The target was a pentapeptide repeat-containing protein from an Alphaproteobacteria bacterium, and the binder was a nanobody, a single antibody domain of 116 residues. The site was a mixed surface. Strands offered greasy and aromatic side chains (F88, I108, Y166, W168), and F149 added another from a loop. Charges lay among them: R128 was positive, while E89, E106 and E188 were negative. A binder therefore had to cover the greasy parts without burying a charge that had no partner.

Every structure and every change in binding described here was computed, and none was checked by experiment.

Target sequence: MGRHARARKIPSMSVSKRFRTPHDSGRQVAILCKETGATLFMAELPKEADTEPPARRMGIALELALRAEADLSGADLRGVIAQDLQSFEGKLAGADFTGADLSNLECIGCDVRQTRFAGASLAKADFRGCDLRGADLTGADIRHAQFQFCNARGALFVNPLADQTYFWTTKLYDATFSGVEPGKIIFEDCNYSEPDAGED

Starting binder sequence: EVQLVESGGGLVQAGGSLGLSCSASGLTFDKYDFGWYRQAPGKQREFVARIFTRSFAMYADTVKGRFTISRDNAKNTVYLQMNSLKPEDTAVYYCSSSYPREGDYWGQGTLVTVSS

Predicted structure:
Amino acid sequence: MGRHARARKIPSMSVSKRFRTPHDSGRQVAILCKETGATLFMAELPKEADTEPPARRMGIALELALRAEADLSGADLRGVIAQDLQSFEGKLAGADFTGADLSNLECIGCDVRQTRFAGASLAKADFRGCDLRGADLTGADIRHAQFQFCNARGALFVNPLADQTYFWTTKLYDATFSGVEPGKIIFEDCNYSEPDAGED
Amino acid sequence: EVQLVESGGGLVQAGGSLGLSCSASGLTFDKYDFGWYRQAPGKQREFVARIFTRSFAMYADTVKGRFTISRDNAKNTVYLQMNSLKPEDTAVYYCSSSYPREGDYWGQGTLVTVSS
């Protein structure tokens, strides 16, 4: 009888709190491509996740996928709760983290081109050596976040919640900064001008 | 307390190769990013290469394909292998280290002279 409803489970179903994975454990969570619906990664969650809300279960799946070095380009990760996430050389181009909680993210050498972080919490996030071209951080919480040695050409920093936000040695050509109070974002050794021939 | 000591500098002919080392002490080496910078006489210090934790590396455009940064966590040492050297590479080369939200640490530098 695991913790699944039983035969008396009864057609009309009820109450047993189940996640949508079809197997008897109920511990599988799929990370899907937003545009195609394809399964990018199938996570088997630990038993301790049985009591977590769906957004946190997806966060655990994401942690497992990144540890497995899955290609999560285009992943639908809206609203995921994944505080303290670590991503090393992650493949996340075009992923959708709209509304996600990514507080304390550590992201090194990741491909986050065109990734949507709209309305996400990136408080204290640390982006190092990342490709952020075209990323959308509209309305994101970037308080105490750092962007070091990143390529943020064309990224959108529109109406962020910023305070002690730091950019070091980061390419910012064609990036948009708006809705930011003076002094809330600090820039050092950043490139604001001159598109470079052949740099892409 | 934290100490970065560069070595391996010297005189080399254009087209030649030279390897630099940076020995680090007084820090938990595995947790730090390291970089090489250089400063030619009369010029500002410029970025050369950086190696992050987990050994992801980045390079200035002017040295890509010619220079390789690496780290040996067991020896607390960072290396810069410089190949196909040009006179424009002549500079004092500095090792640096950083940890998120800490200030940077710098070595005293080692001179590399590339003769034509």

Numbering runs sequentially along each chain. In the starting model, the binder's CDR2 loop supplied much of the contact: R50 and F52 lay against the target's F149, R54 against F88, and F56 against E89, I108, G109 and G129. F52 also covered I108, R128 and G129. F47 (framework) and M58 (CDR2) added packing on F149 and G129. D33 in CDR1 formed a salt bridge with R128, while R101 and D104 in CDR3 reached H144, Q146 and W168. This design was the first running best. Each variant was built on the running best of its moment, and an edit was carried forward only if it was predicted to improve binding.

The first edit was R50H, in CDR2, where the arginine had packed on the target's F149. The effect of R50H on binding was predicted to be strongly detrimental, so R50 stayed. The model found no reliable placement for this variant, so its contacts could not be read. Histidine is shorter than arginine and often uncharged, which may have cost it reach over F149.

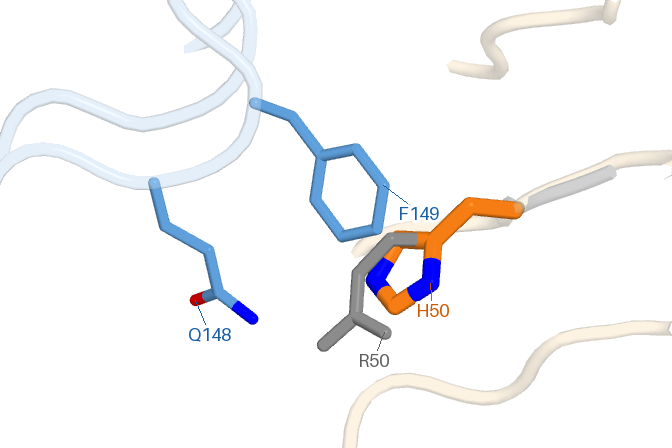
R50H beside the target's Q148 and F149, with the old side chain in gray, the new one in orange and the target's residues in blue. In every panel, a dashed line is a polar contact in that particular model; some don't hold up in repeat predictions, and the text doesn't count them.

F52K came next, also in CDR2. F52 had rested on I108, R128, G129 and F149 of the target. Introduced into the binder, F52K gave a predicted affinity that was severely compromised, and F52 was kept. Again the binding pose was too uncertain to interpret. A likely reason is that lysine put a positive charge near R128 where a greasy ring had been.

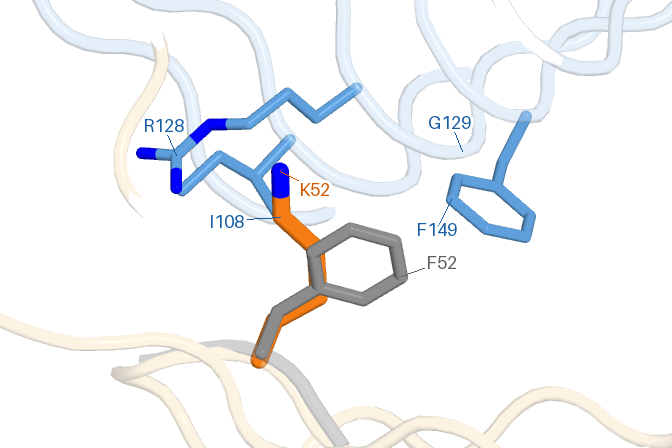
F52K laid onto the earlier design's pose, with the target's I108, R128, G129 and F149.

F56M changed another CDR2 phenylalanine, one that had covered the target's E89, I108, G109 and G129. For the F56M variant, predicted affinity for the target fell relative to the running best, and the edit was dropped. M56 still touched E89 and G109 but lost I108 and G129. Methionine is greasy too, but it lacks the broad, flat ring, which may explain the narrower coverage.

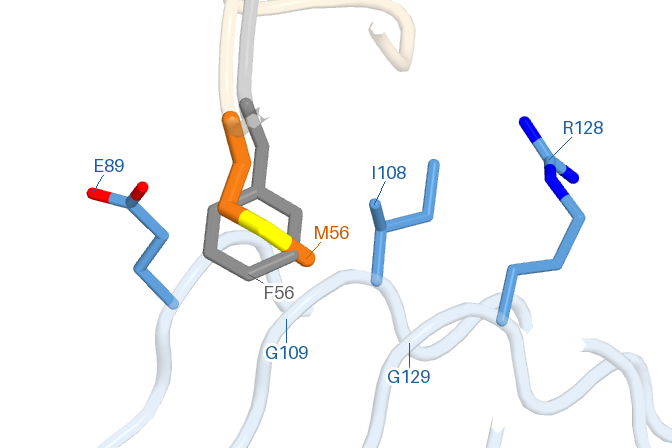
F56M with the target's E89, I108, G109, R128 and G129.

F52D returned to the phenylalanine that sat over I108, R128, G129 and F149. Binding strength for the F52D variant was predicted to be far lower than for the running best, so F52 remained. No trustworthy pose emerged. Aspartate could in principle have paired with R128, but it is small and charged, and probably could not replace the greasy contact with I108 and F149.

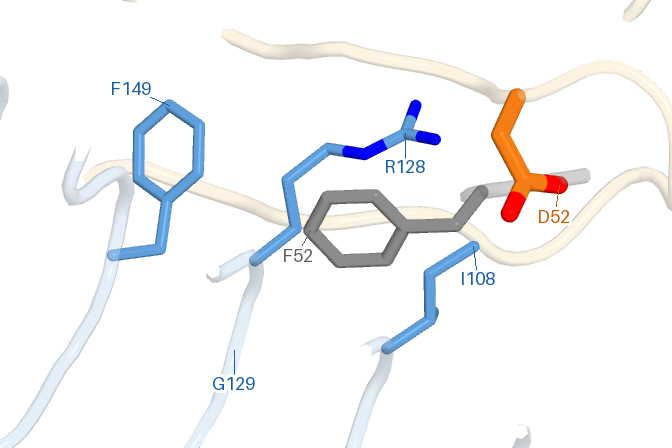
F52D with the target's I108, R128, G129 and F149.

R50K tested a second replacement for the arginine that packed on F149. Here is the predicted call for R50K: binding was flat, and R50 was retained. K50 kept the packing on F149. Elsewhere, P100 came to rest on the target's D126, and the backbone of R101 formed a hydrogen bond to Q146. Lysine, like arginine, is long and positive, which probably let it do the same job.

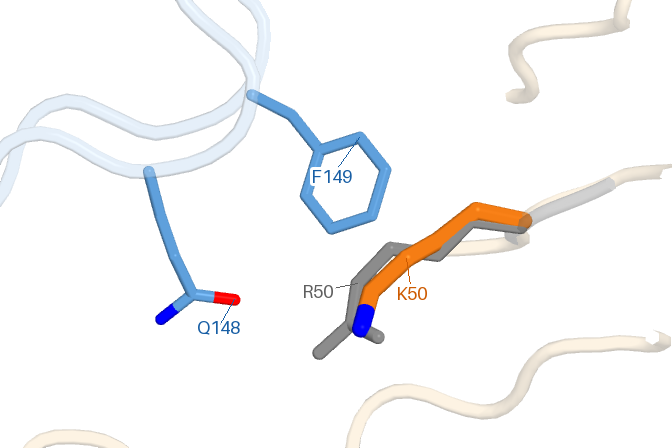
R50K with the target's Q148 and F149.

F52W swapped one aromatic residue for another over I108, R128, G129 and F149. With F52W applied, binding to the target was presumably much reduced, by the model's estimate, and F52 stayed. The pose was again unreliable. Tryptophan is bulkier than phenylalanine, so size may have been the trouble here, since aromatic character was preserved.

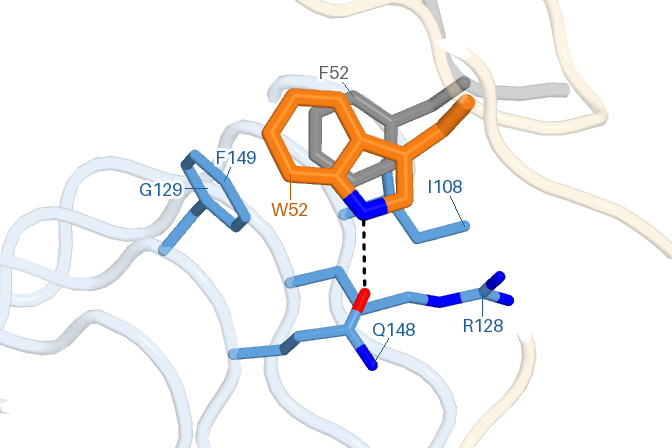
F52W with the target's I108, R128, G129, Q148 and F149.

R54Y altered the CDR2 arginine that lay against the target's F88. The effect of R54Y on binding was predicted to be detrimental, and R54 was kept. The model did not settle on a dependable pose, so there were no new contacts to compare. Tyrosine could in principle stack on a phenylalanine, but it lacks arginine's length and charge; one or both may have mattered.

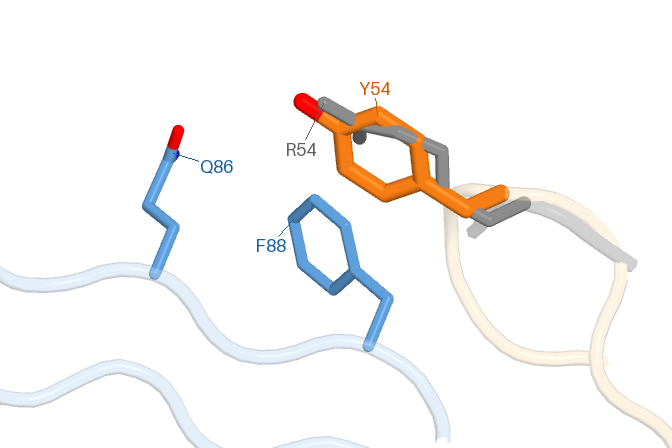
R54Y with the target's Q86 and F88.

D104T moved to CDR3, where the aspartate had packed on the target's W168. Introduced into the binder, D104T gave an affinity predicted to be conserved, and with no gain the edit was not carried forward. T104 made only marginal contact with W168. The aspartate's packing was therefore probably worth little.

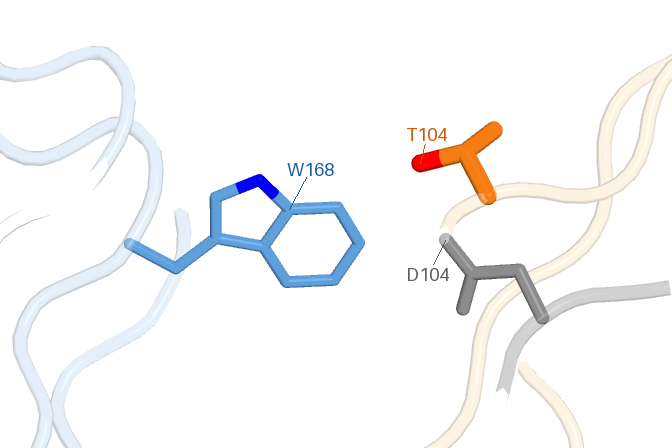
D104T with the target's W168.

Y99K changed a CDR3 tyrosine that had no steady contact with the target. For the Y99K variant, predicted affinity for the target rose relative to the running best, so K99 was carried forward. The lysine made no steady contact either. The contacts do not explain this gain.

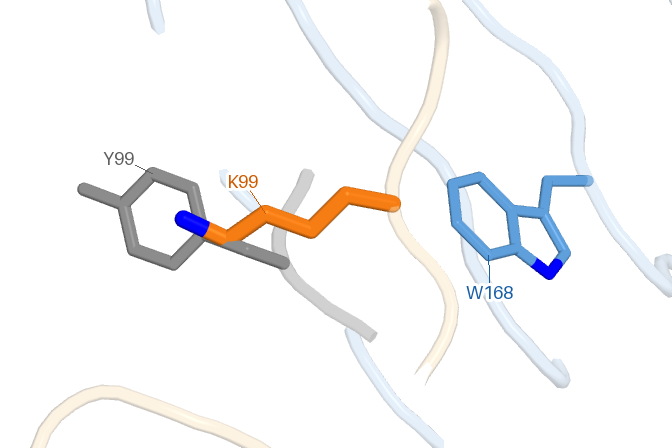
Y99K near the target's W168, with the old binder laid onto the new pose.

P100D edited the neighboring CDR3 residue, which in the running best had packed on the target's Y166. Binding strength for the P100D variant was predicted to be level with the running best, and P100 was retained. D100 lost the Y166 contact and sat near D126, a residue of like charge, while D104 packed on W168. That added packing may have offset the unfavorable charge.

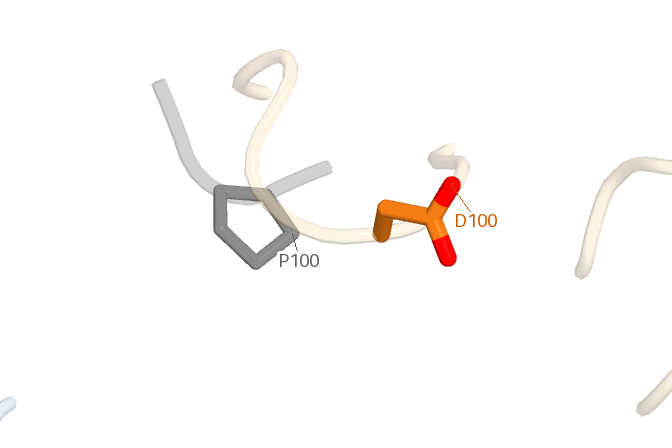
P100D with the old binder laid onto the new pose; no target residue is close enough to be drawn.

S98R replaced a small CDR3 serine that had touched the target's W168. Here is the predicted call for S98R: binding was up, and R98 was carried forward. The arginine kept the packing on W168, added a hydrogen bond to Y166 and formed a salt bridge with E188. The longer, positive side chain probably helped by pairing with that glutamate.

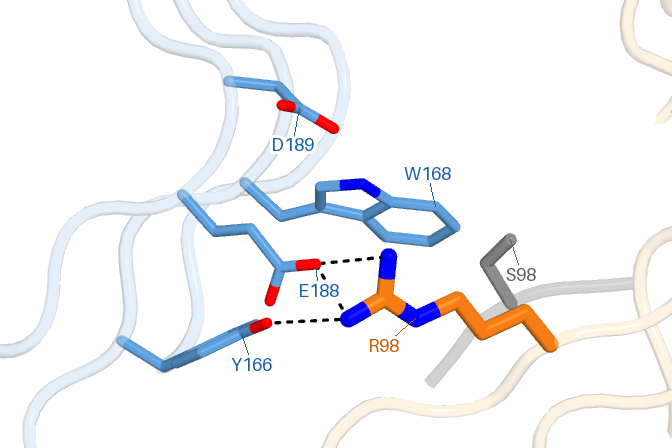
S98R with the target's Y166, W168, E188 and D189.

T53I changed a CDR2 threonine that had formed a hydrogen bond to the target's R128. With T53I applied, binding to the target was presumably maintained, according to the prediction, and T53 stayed. I53 packed on I108 and R128 instead. Greasy contact seems to have compensated for the lost polar one.

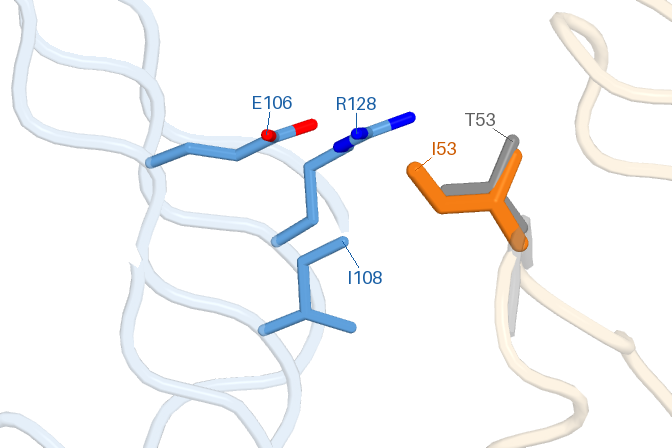
T53I with the target's E106, I108 and R128.

P100L revisited the CDR3 proline, which by now packed on the target's Q148, Y166 and W168. The effect of P100L on binding was predicted to be favorable, and L100 was carried forward. Leucine kept all three contacts and added Q146, while D33 gained packing on R128. A larger greasy side chain probably covered this partly aromatic patch better.

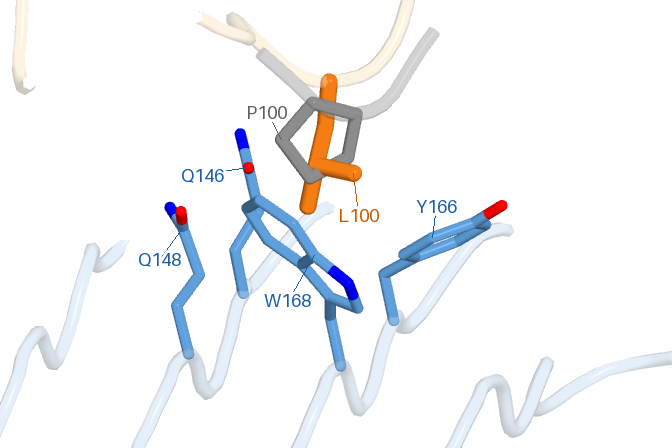
P100L with the target's Q146, Q148, Y166 and W168.

R101Y altered the CDR3 arginine whose side chain formed a hydrogen bond to the backbone of the target's Q164. Introduced into the binder, R101Y gave an affinity predicted to be conserved, so R101 remained. Y101 made no steady contact, and L100 lost its packing on Q148. The arginine's hydrogen bond therefore probably contributed little.

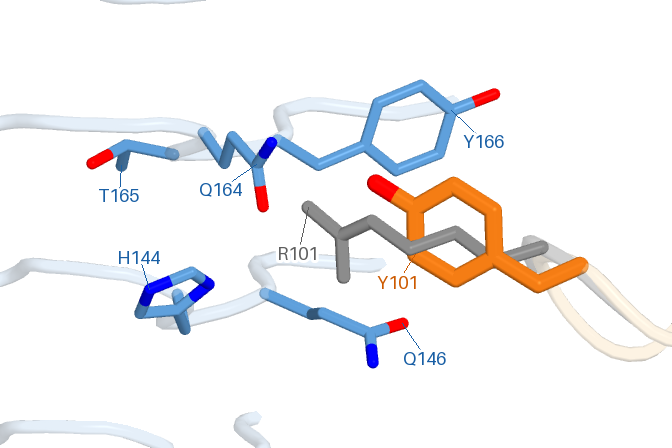
R101Y with the target's H144, Q146, Q164, T165 and Y166.

R98D went back to the arginine that packed on W168 and formed a salt bridge with E188. For the R98D variant, predicted affinity for the target fell far below the running best, and R98 was kept. D98 only grazed Q148 and W168. The edit turned a positive charge negative near E188, so a lost attraction is a likely reason.

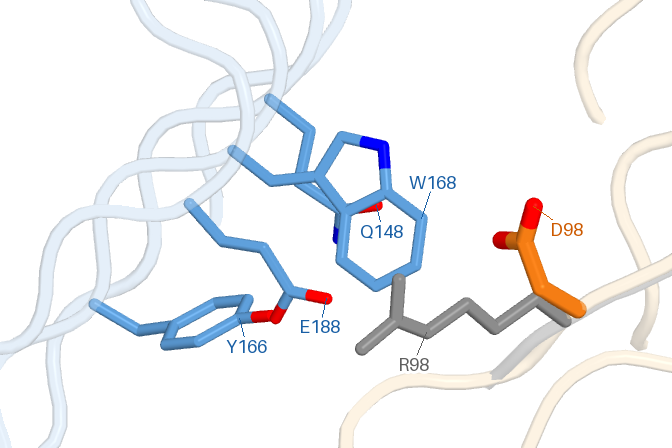
R98D with the target's Q148, Y166, W168 and E188.

T53D placed an acid at the CDR2 threonine, which in the running best made only slight contact with E106, I108 and R128. Binding strength for the T53D variant was predicted to be far lower than for the running best, so T53 stayed. D53 did form a salt bridge with R128, but it also sat near the like-charged E106, and D33 lost its packing on R128. Repulsion from E106 may have outweighed the new pairing.

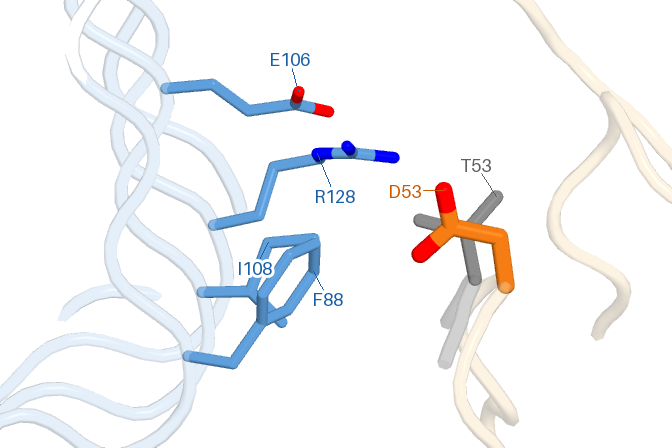
T53D with the target's F88, E106, I108 and R128.

F52Q tried an uncharged, polar side chain in place of the phenylalanine over I108, R128, G129 and F149. Here is the predicted call for F52Q: binding was sharply down, and F52 was retained. No dependable pose was found. Glutamine carries no charge, so loss of the greasy ring is the likelier cause.

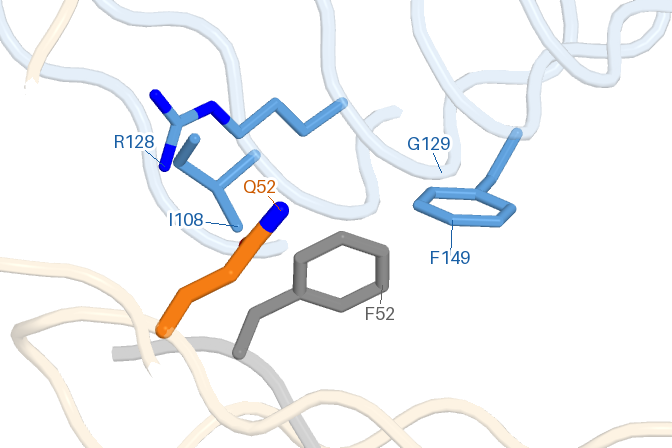
F52Q with the target's I108, R128, G129 and F149.

R98N replaced the same CDR3 arginine, with its W168 packing and its salt bridge to E188, by a shorter neutral residue. With R98N applied, binding to the target was presumably much reduced, as modelled, and R98 stayed. N98 still packed on W168 but lost the salt bridge; D33 also lost its packing on R128, and L100 its packing on Q148. The missing charge pairing probably mattered, though the other losses may have contributed.

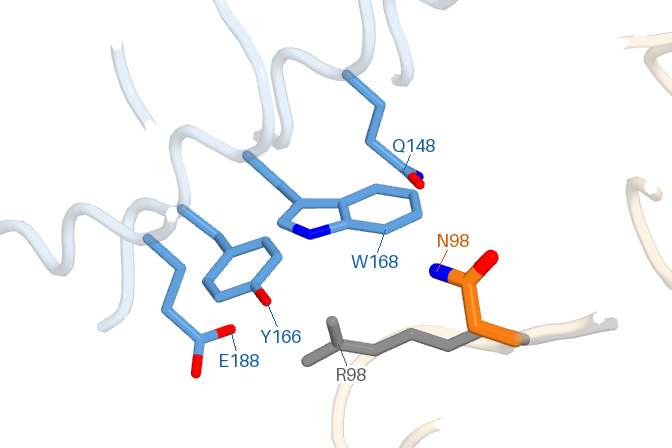
R98N with the target's Q148, Y166, W168 and E188.

The overall best was therefore the running best with K99, R98 and L100, all three in CDR3. Its binding was predicted to be far stronger than the starting design's.

Final binder sequence: EVQLVESGGGLVQAGGSLGLSCSASGLTFDKYDFGWYRQAPGKQREFVARIFTRSFAMYADTVKGRFTISRDNAKNTVYLQMNSLKPEDTAVYYCSSRKLREGDYWGQGTLVTVSS

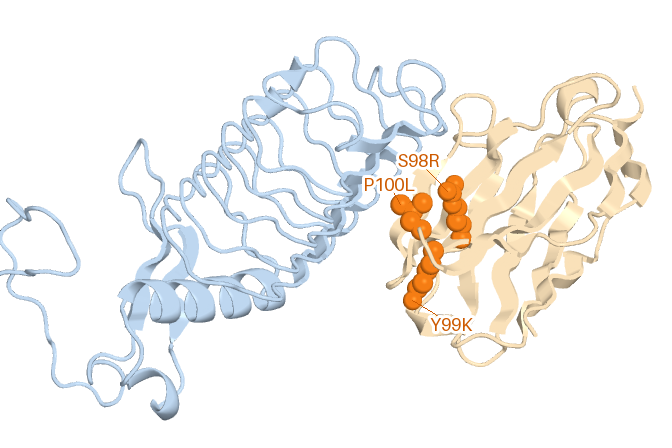
The whole final complex, with the target in pale blue, the binder in pale orange and the side chains that differ from the start as orange spheres.

The predictions favor a binder that sets a greasy CDR2 surface against this target and anchors CDR3 with a positive charge. Position 52 appears to need phenylalanine: lysine, aspartate, glutamine and even the larger tryptophan were all predicted to be far worse. Position 56 also favored phenylalanine over methionine. Position 50 seems to want a long, positive side chain over F149, since lysine matched arginine and histidine did not. Arginine was favored over tyrosine at 54, the only alternative tried there.

In CDR3, arginine at 98 can pack on W168 and pair with E188; serine, aspartate and asparagine were all predicted to be weaker. Leucine at 100 suits the patch formed by Q146, Q148, Y166 and W168. Lysine at 99 was favored over tyrosine for reasons the contacts leave open. Positions 101 and 104 looked tolerant of the single edits tried.

The charges to avoid are negative ones near the target's acids. Aspartate at 53, near E106, was predicted to be costly even with a salt bridge to R128, whereas threonine and isoleucine were equivalent there. Aspartate at 98, near E188, also did badly. Aspartate at 100, near D126, cost nothing overall when it replaced proline, so such a clash need not be decisive. The final model still holds D61 close to the target's D196, a like-charged pair that no variant tested. D33, F47 and M58 also touch the target, but they were never varied, so their importance remains open.